Tuning a minibinder against a TlpA family disulfide reductase

A tryptophan on a helix rich in lysine and arginine is the most distinctive residue of this site. It lies near the C-terminus of the target, a TlpA family protein disulfide reductase from Salibacterium salarium. All structures and binding effects here were computed rather than measured, and they could be mistaken.

Target sequence: MPLKLKSEMPNIPDTQNWYNDRITKNDLIGEKPALVQFWSISCDLCKQAIPKVNKLCEELKDTITTLSVHMPRSAKDQDIEKVKKTAHKLGIKQPIFIDNNHHLTDAFQNEYVPTYFIFDKDGKLYYVQSGGGGIRLLRKKIHRVLWEQEN

Starting 87-residue minibinder: QRFSRQDRLLLYLILYFLANNGGDDDDDLIYYFLYNRAARGGDDDDDDFRRLLYRIARRIVEQQSDEEEDEDDREFLRAFRELLRRA

Computed backbone of the complex, before any changes:
């Protein structure tokens, strides 16, 4: 059962399992909507979408806050050096939480990759998209939450 | 700062509806241009950018109809029309 709309953003563990940068829940809440991306190195759909998500994140770098979560689907997906190498090759620049214990996966009640969570500036869940919905719909929902933030 | 609140509302409405007309392999430089111009506002050509935004918005409203099946699109089209009336 996925996290329900308007639910508060789950707490982010204070652990050492980061790549690129670290981010806290307080960094994701307060001024800007947040985009949280779940992906896996074993996920071909994720890898196909990531270049477009990277472009979106760069376009919106002053407008939203972003977090990447690597969600392993098998023991082979838990290879931290392979995750880092793949993230680098794919050009992911966001902070990446490497969720080998499924701590964030379970807190978000996430079952699939790719999955995208959009939270409003107050940390309330606005939108969830799993699978092949495409970047177009994700863009629409981000612009809507930005509009509602201003309204 | 760079934009008024009303200008930002107009921009986000435009960007919302531009997604209806683009594909996922969207190489459309319009997103890049709009975001970068919005970030650099606060000089003498803000009026020209605002006029461009209104021209784009009027075209979008003319291409959309009240017959849209998506309730979110209908709500936002109403917001568009209201902003255009105040201009």

Each variant was built on the best design so far and compared with it. Substitutions always refer to the binder.

Put simply, A19Y was predicted to make the binder stick less tightly. This helix 1 alanine had rested against target K140, its backbone hydrogen-bonded to target R136. The variant could not be placed reliably, perhaps because the ring needed too much room.

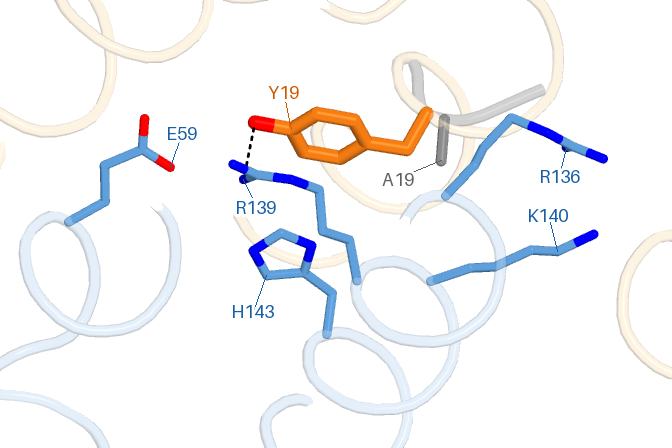
A19Y, with the old side chain gray, the new one orange, and target E59, R136, R139, K140 and H143 blue. Throughout, dashed lines are the polar contacts of just the one model drawn; the description keeps to bonds found in a majority of the models.

The calculations indicated that Y31L with E75D disfavored complex formation. Y31 in helix 2 had leaned on target R139, while E75 in helix 4 formed a salt bridge with target R144. Both replacements have less reach, but with no dependable model of the complex, neither could be singled out.

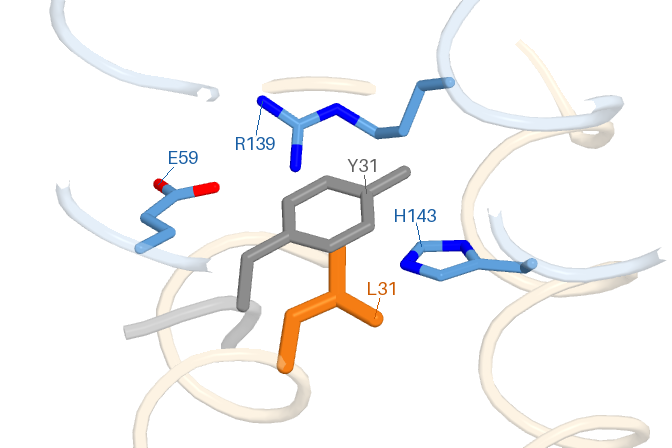
Y31L beside target E59, R139 and H143.

The Y12F and Y35F double mutant was expected to bind less avidly. Y12 in helix 1 had covered target L146, W147 and E150. Y35 in helix 2 had touched target E59, L60 and H143, hydrogen-bonding to the histidine. The variant's binding mode was uncertain, but since only hydroxyls were removed, at least one probably mattered.

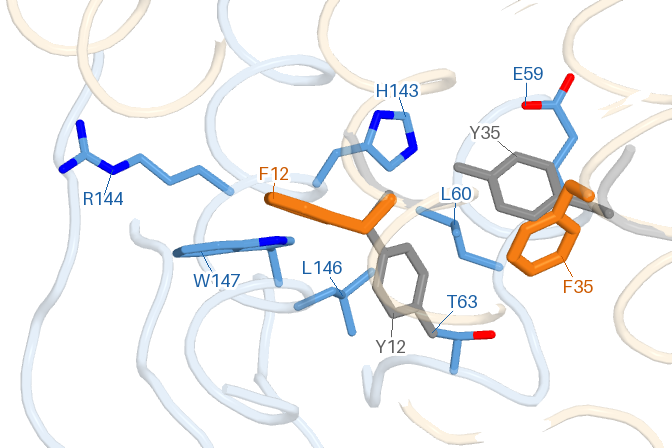
Y12F and Y35F laid onto the earlier pose, near target E59, L60, H143, L146 and W147.

Against the starting design, N20A with F76M came out far better in predicted binding. In helix 1, A20 exchanged a hydrogen bond to target K140 for packing against it and gained a backbone hydrogen bond to target R136. Its neighbor A19 now reached target R139. In helix 4, M76 kept the phenylalanine's contacts with target R144 and W147. A closer approach of helix 1 or the flexibility of methionine might explain the gain. Both substitutions were carried forward.

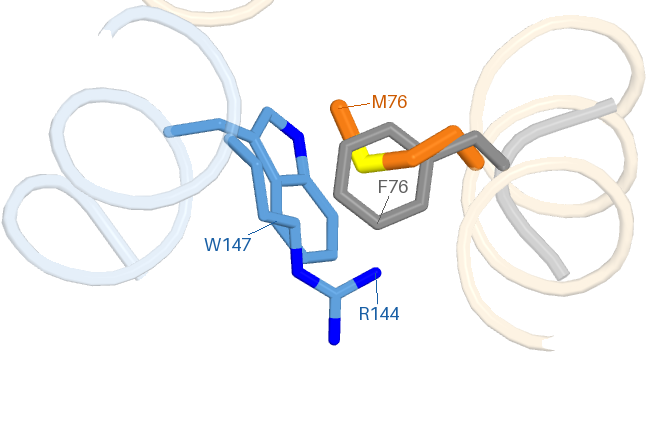
F76M beside target R144 and W147.

L9K with A20L made the modelled binder stick more tightly. In helix 1, L9 had touched target W147 and E150, whereas K9 lay along target E150 and N151, hydrogen-bonding to the latter. Lysine can pack with its stem and bond with its tip. L20 kept the alanine's contacts, possibly covering more of target K140, and binder R5 gained contact with target E150. Both substitutions were kept.

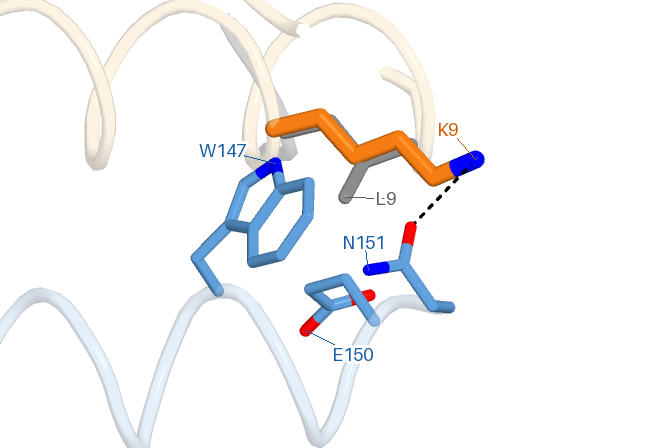
L9K beside target W147, E150 and N151.

R40Q with R74K was calculated to be about neutral toward complex formation and was not kept. Neither position, in helices 2 and 4 respectively, held a lasting target contact before or after. Elsewhere, binder D72 gained a hydrogen bond to target Y126, while binder D70 lost a salt bridge to target K140.

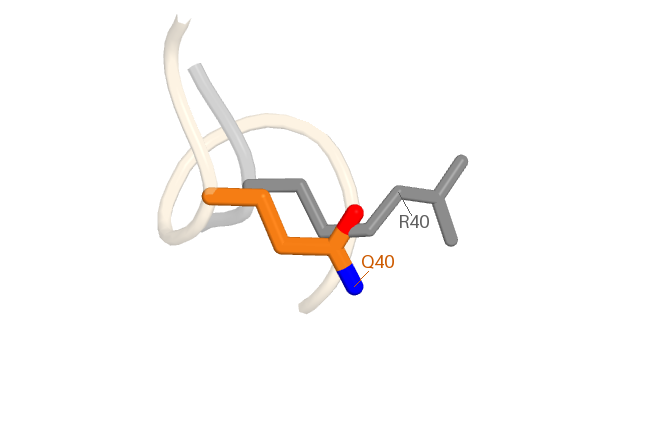
R40Q, with no target residue close enough to draw.

The A79V mutant was expected to bind much like the best design so far, so alanine stayed. Both side chains met target W147 from helix 4, and the extra methyl groups apparently added little.

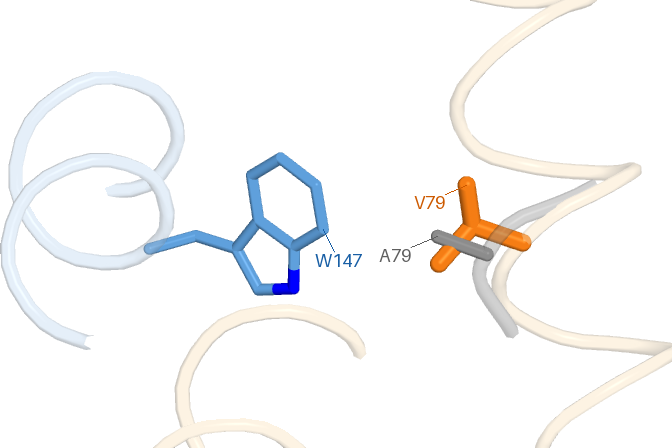
A79V beside target W147.

For L20A with N21R, predicted binding was worse. A20 still touched target K140 and kept its backbone bond to target R136, while neighboring position 21 stayed off the interface. Leucine's larger nonpolar surface may have been missed, but the contacts did not explain the loss.

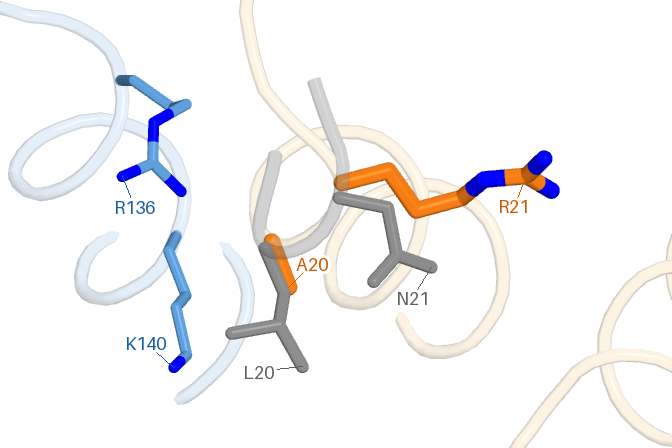
L20A and N21R near target R136 and K140.

Y32A with Y35L was predicted to make the binder stick far less tightly. Y32 in helix 2 had only grazed target E59, and alanine lost that touch. L35 still reached target E59 but gave up target L60 and H143, including the hydrogen bond. Binder L15 also lost its backbone bond to that histidine. New hydrogen bonds from binder Y31 to target R139 and H143 apparently could not compensate.

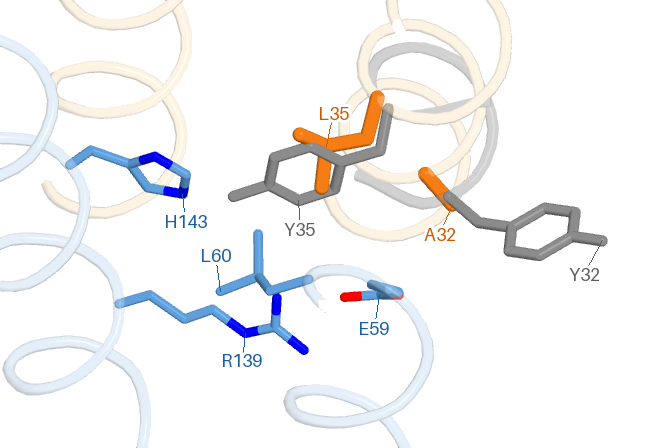
Y32A and Y35L near target E59, L60, R139 and H143.

The calculations indicated that A19T disfavored complex formation. Threonine kept alanine's packing against target R139 and K140, added contacts with target R136 and hydrogen-bonded to target H143. More contacts did not mean a better fit, possibly because a branched side chain crowded this spot or suited the helix less well.

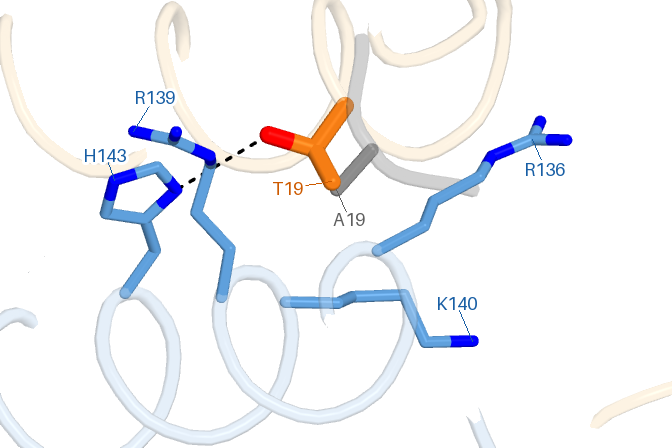
A19T among target R136, R139, K140 and H143.

The Y16W and A19S double mutant was expected to bind far less avidly. Y16 in helix 1 had spanned target K140 and R144, but tryptophan touched only the lysine. S19 kept alanine's packing and hydrogen-bonded to target H143. Losing the arginine contact, burying a polar hydroxyl, or both could have been responsible.

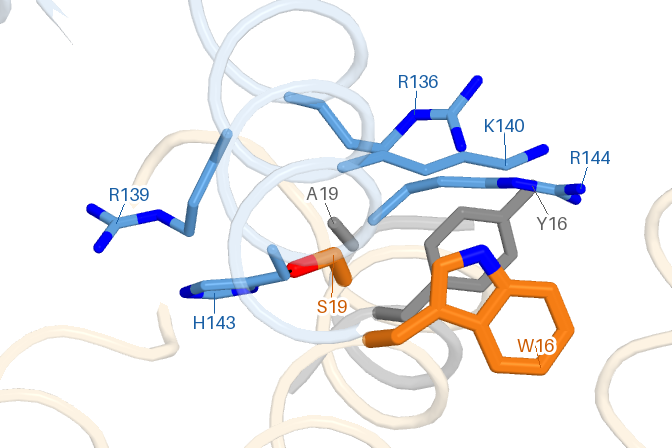
Y16W and A19S near target R139, K140, H143 and R144.

Next to the best design so far, L13M with Y31K fared far worse in the predictions. L13 in helix 1 had sat against target W147, and Y31 against target R139. No trustworthy pose emerged. Lysine might have been repelled by the arginine, though a poorer fit of methionine could not be excluded.

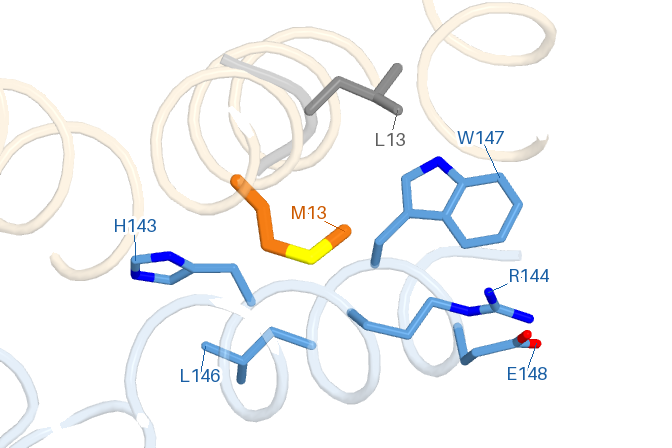
L13M laid onto the earlier pose, near target H143, R144, L146 and W147.

Put simply, D72E was predicted to make the binder stick more tightly. This helix 4 residue kept its salt bridges to target K141 and R144, and now also packed against that arginine and hydrogen-bonded to target Y126. One extra methylene plausibly gave the same charge a better reach. Although binder D70 lost its bridge to target K140, E72 was carried forward.

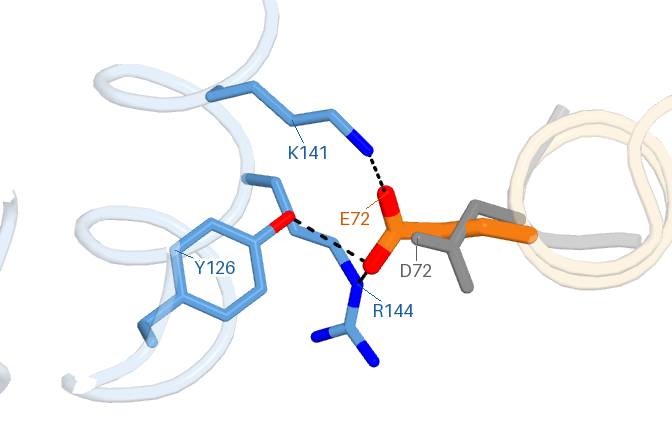
D72E beside target Y126, K141 and R144.

D7N with L10V disfavored complex formation in the calculations. Neither helix 1 position engaged the target consistently before or after, so direct contacts offered no explanation.

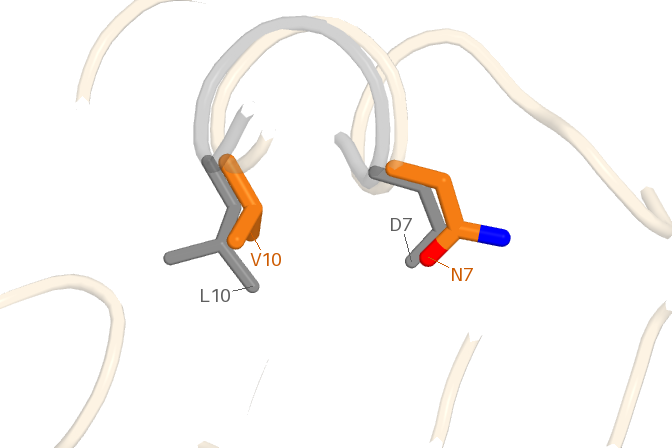
D7N and L10V, with no target residue close enough to draw.

The L10V single mutant was also expected to bind less avidly, so this substitution sufficed for a loss. It again made no lasting target contact. Valine favors helices less than leucine does, so the cost may have been to the binder's own fold.

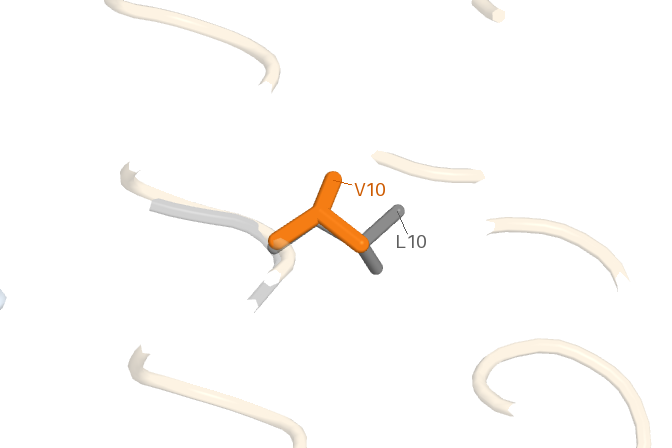
L10V, with no target residue in view.

For A79S, predicted binding was roughly equivalent, and alanine again stayed. Serine touched target W147 as alanine and valine had, suggesting a position tolerant of small side chains.

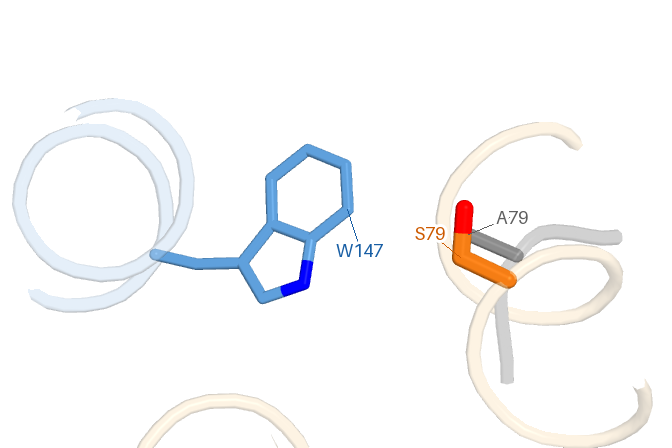
A79S beside target W147.

N21R with Y32A left the modelled binder sticking about as before and was not kept. R21 made no lasting contact, and position 32 went from none to brushing target E59. Binder Y35 gained a hydrogen bond to target R139. This result pointed toward L20A and Y35L as the costly halves of the earlier pairs, although neither was tested alone.

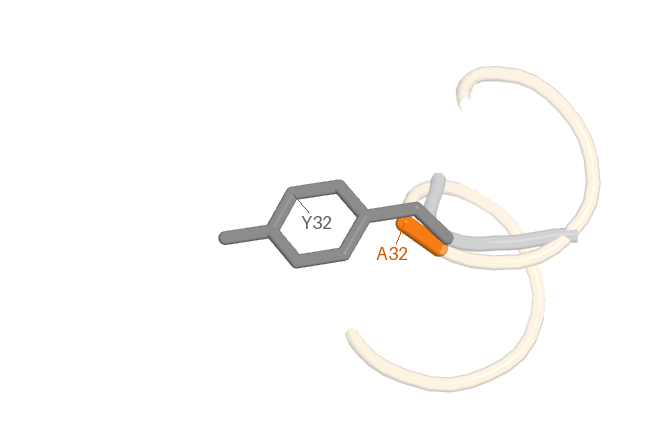
Y32A, with no target residue drawn.

The best design overall carried L9K, N20L, D72E and F76M, and its predicted binding was far better than that of the start, with a confidently modelled interface.

Final sequence: QRFSRQDRKLLYLILYFLALNGGDDDDDLIYYFLYNRAARGGDDDDDDFRRLLYRIARRIVEQQSDEEEDEEDREMLRAFRELLRRA

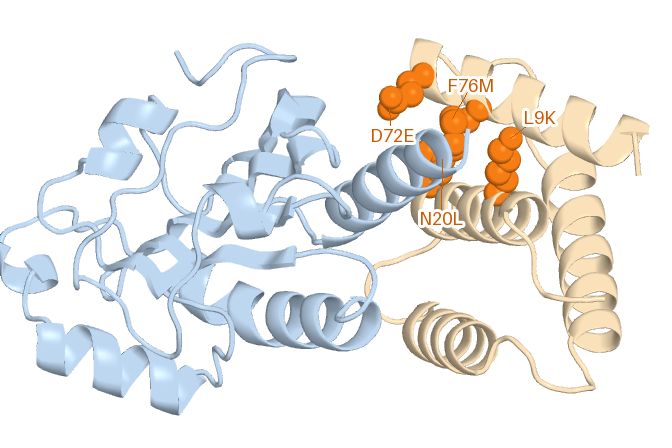
The final complex, with the target pale blue, the binder pale orange and side chains that differ from the start as orange spheres.

The predictions favored a binder that surrounded target W147 with nonpolar surface, here from Y12, L13, M76 and a small residue at 79, with K9 reaching target N151. Along target R139, K140 and R144, they favored packing from Y16, Y31, L20 and a compact A19, while Y35 offered a ring to target E59 and L60 and a hydrogen bond to target H143. Complementary charges completed the interface: binder E72, D73 and E75 faced the basic helix, binder D25 and D28 met target K52 and K55, and binder R8 paired with target E150. At position 72, glutamate was preferred to aspartate.

The predictions argued against larger or polar residues at binder position 19, even when they added hydrogen bonds, and against valine at 10, despite its lack of target contacts. Every variant that replaced binder Y12, Y16, Y31 or Y35 also lost ground, though each carried two substitutions, so keeping those tyrosines looked the safer choice.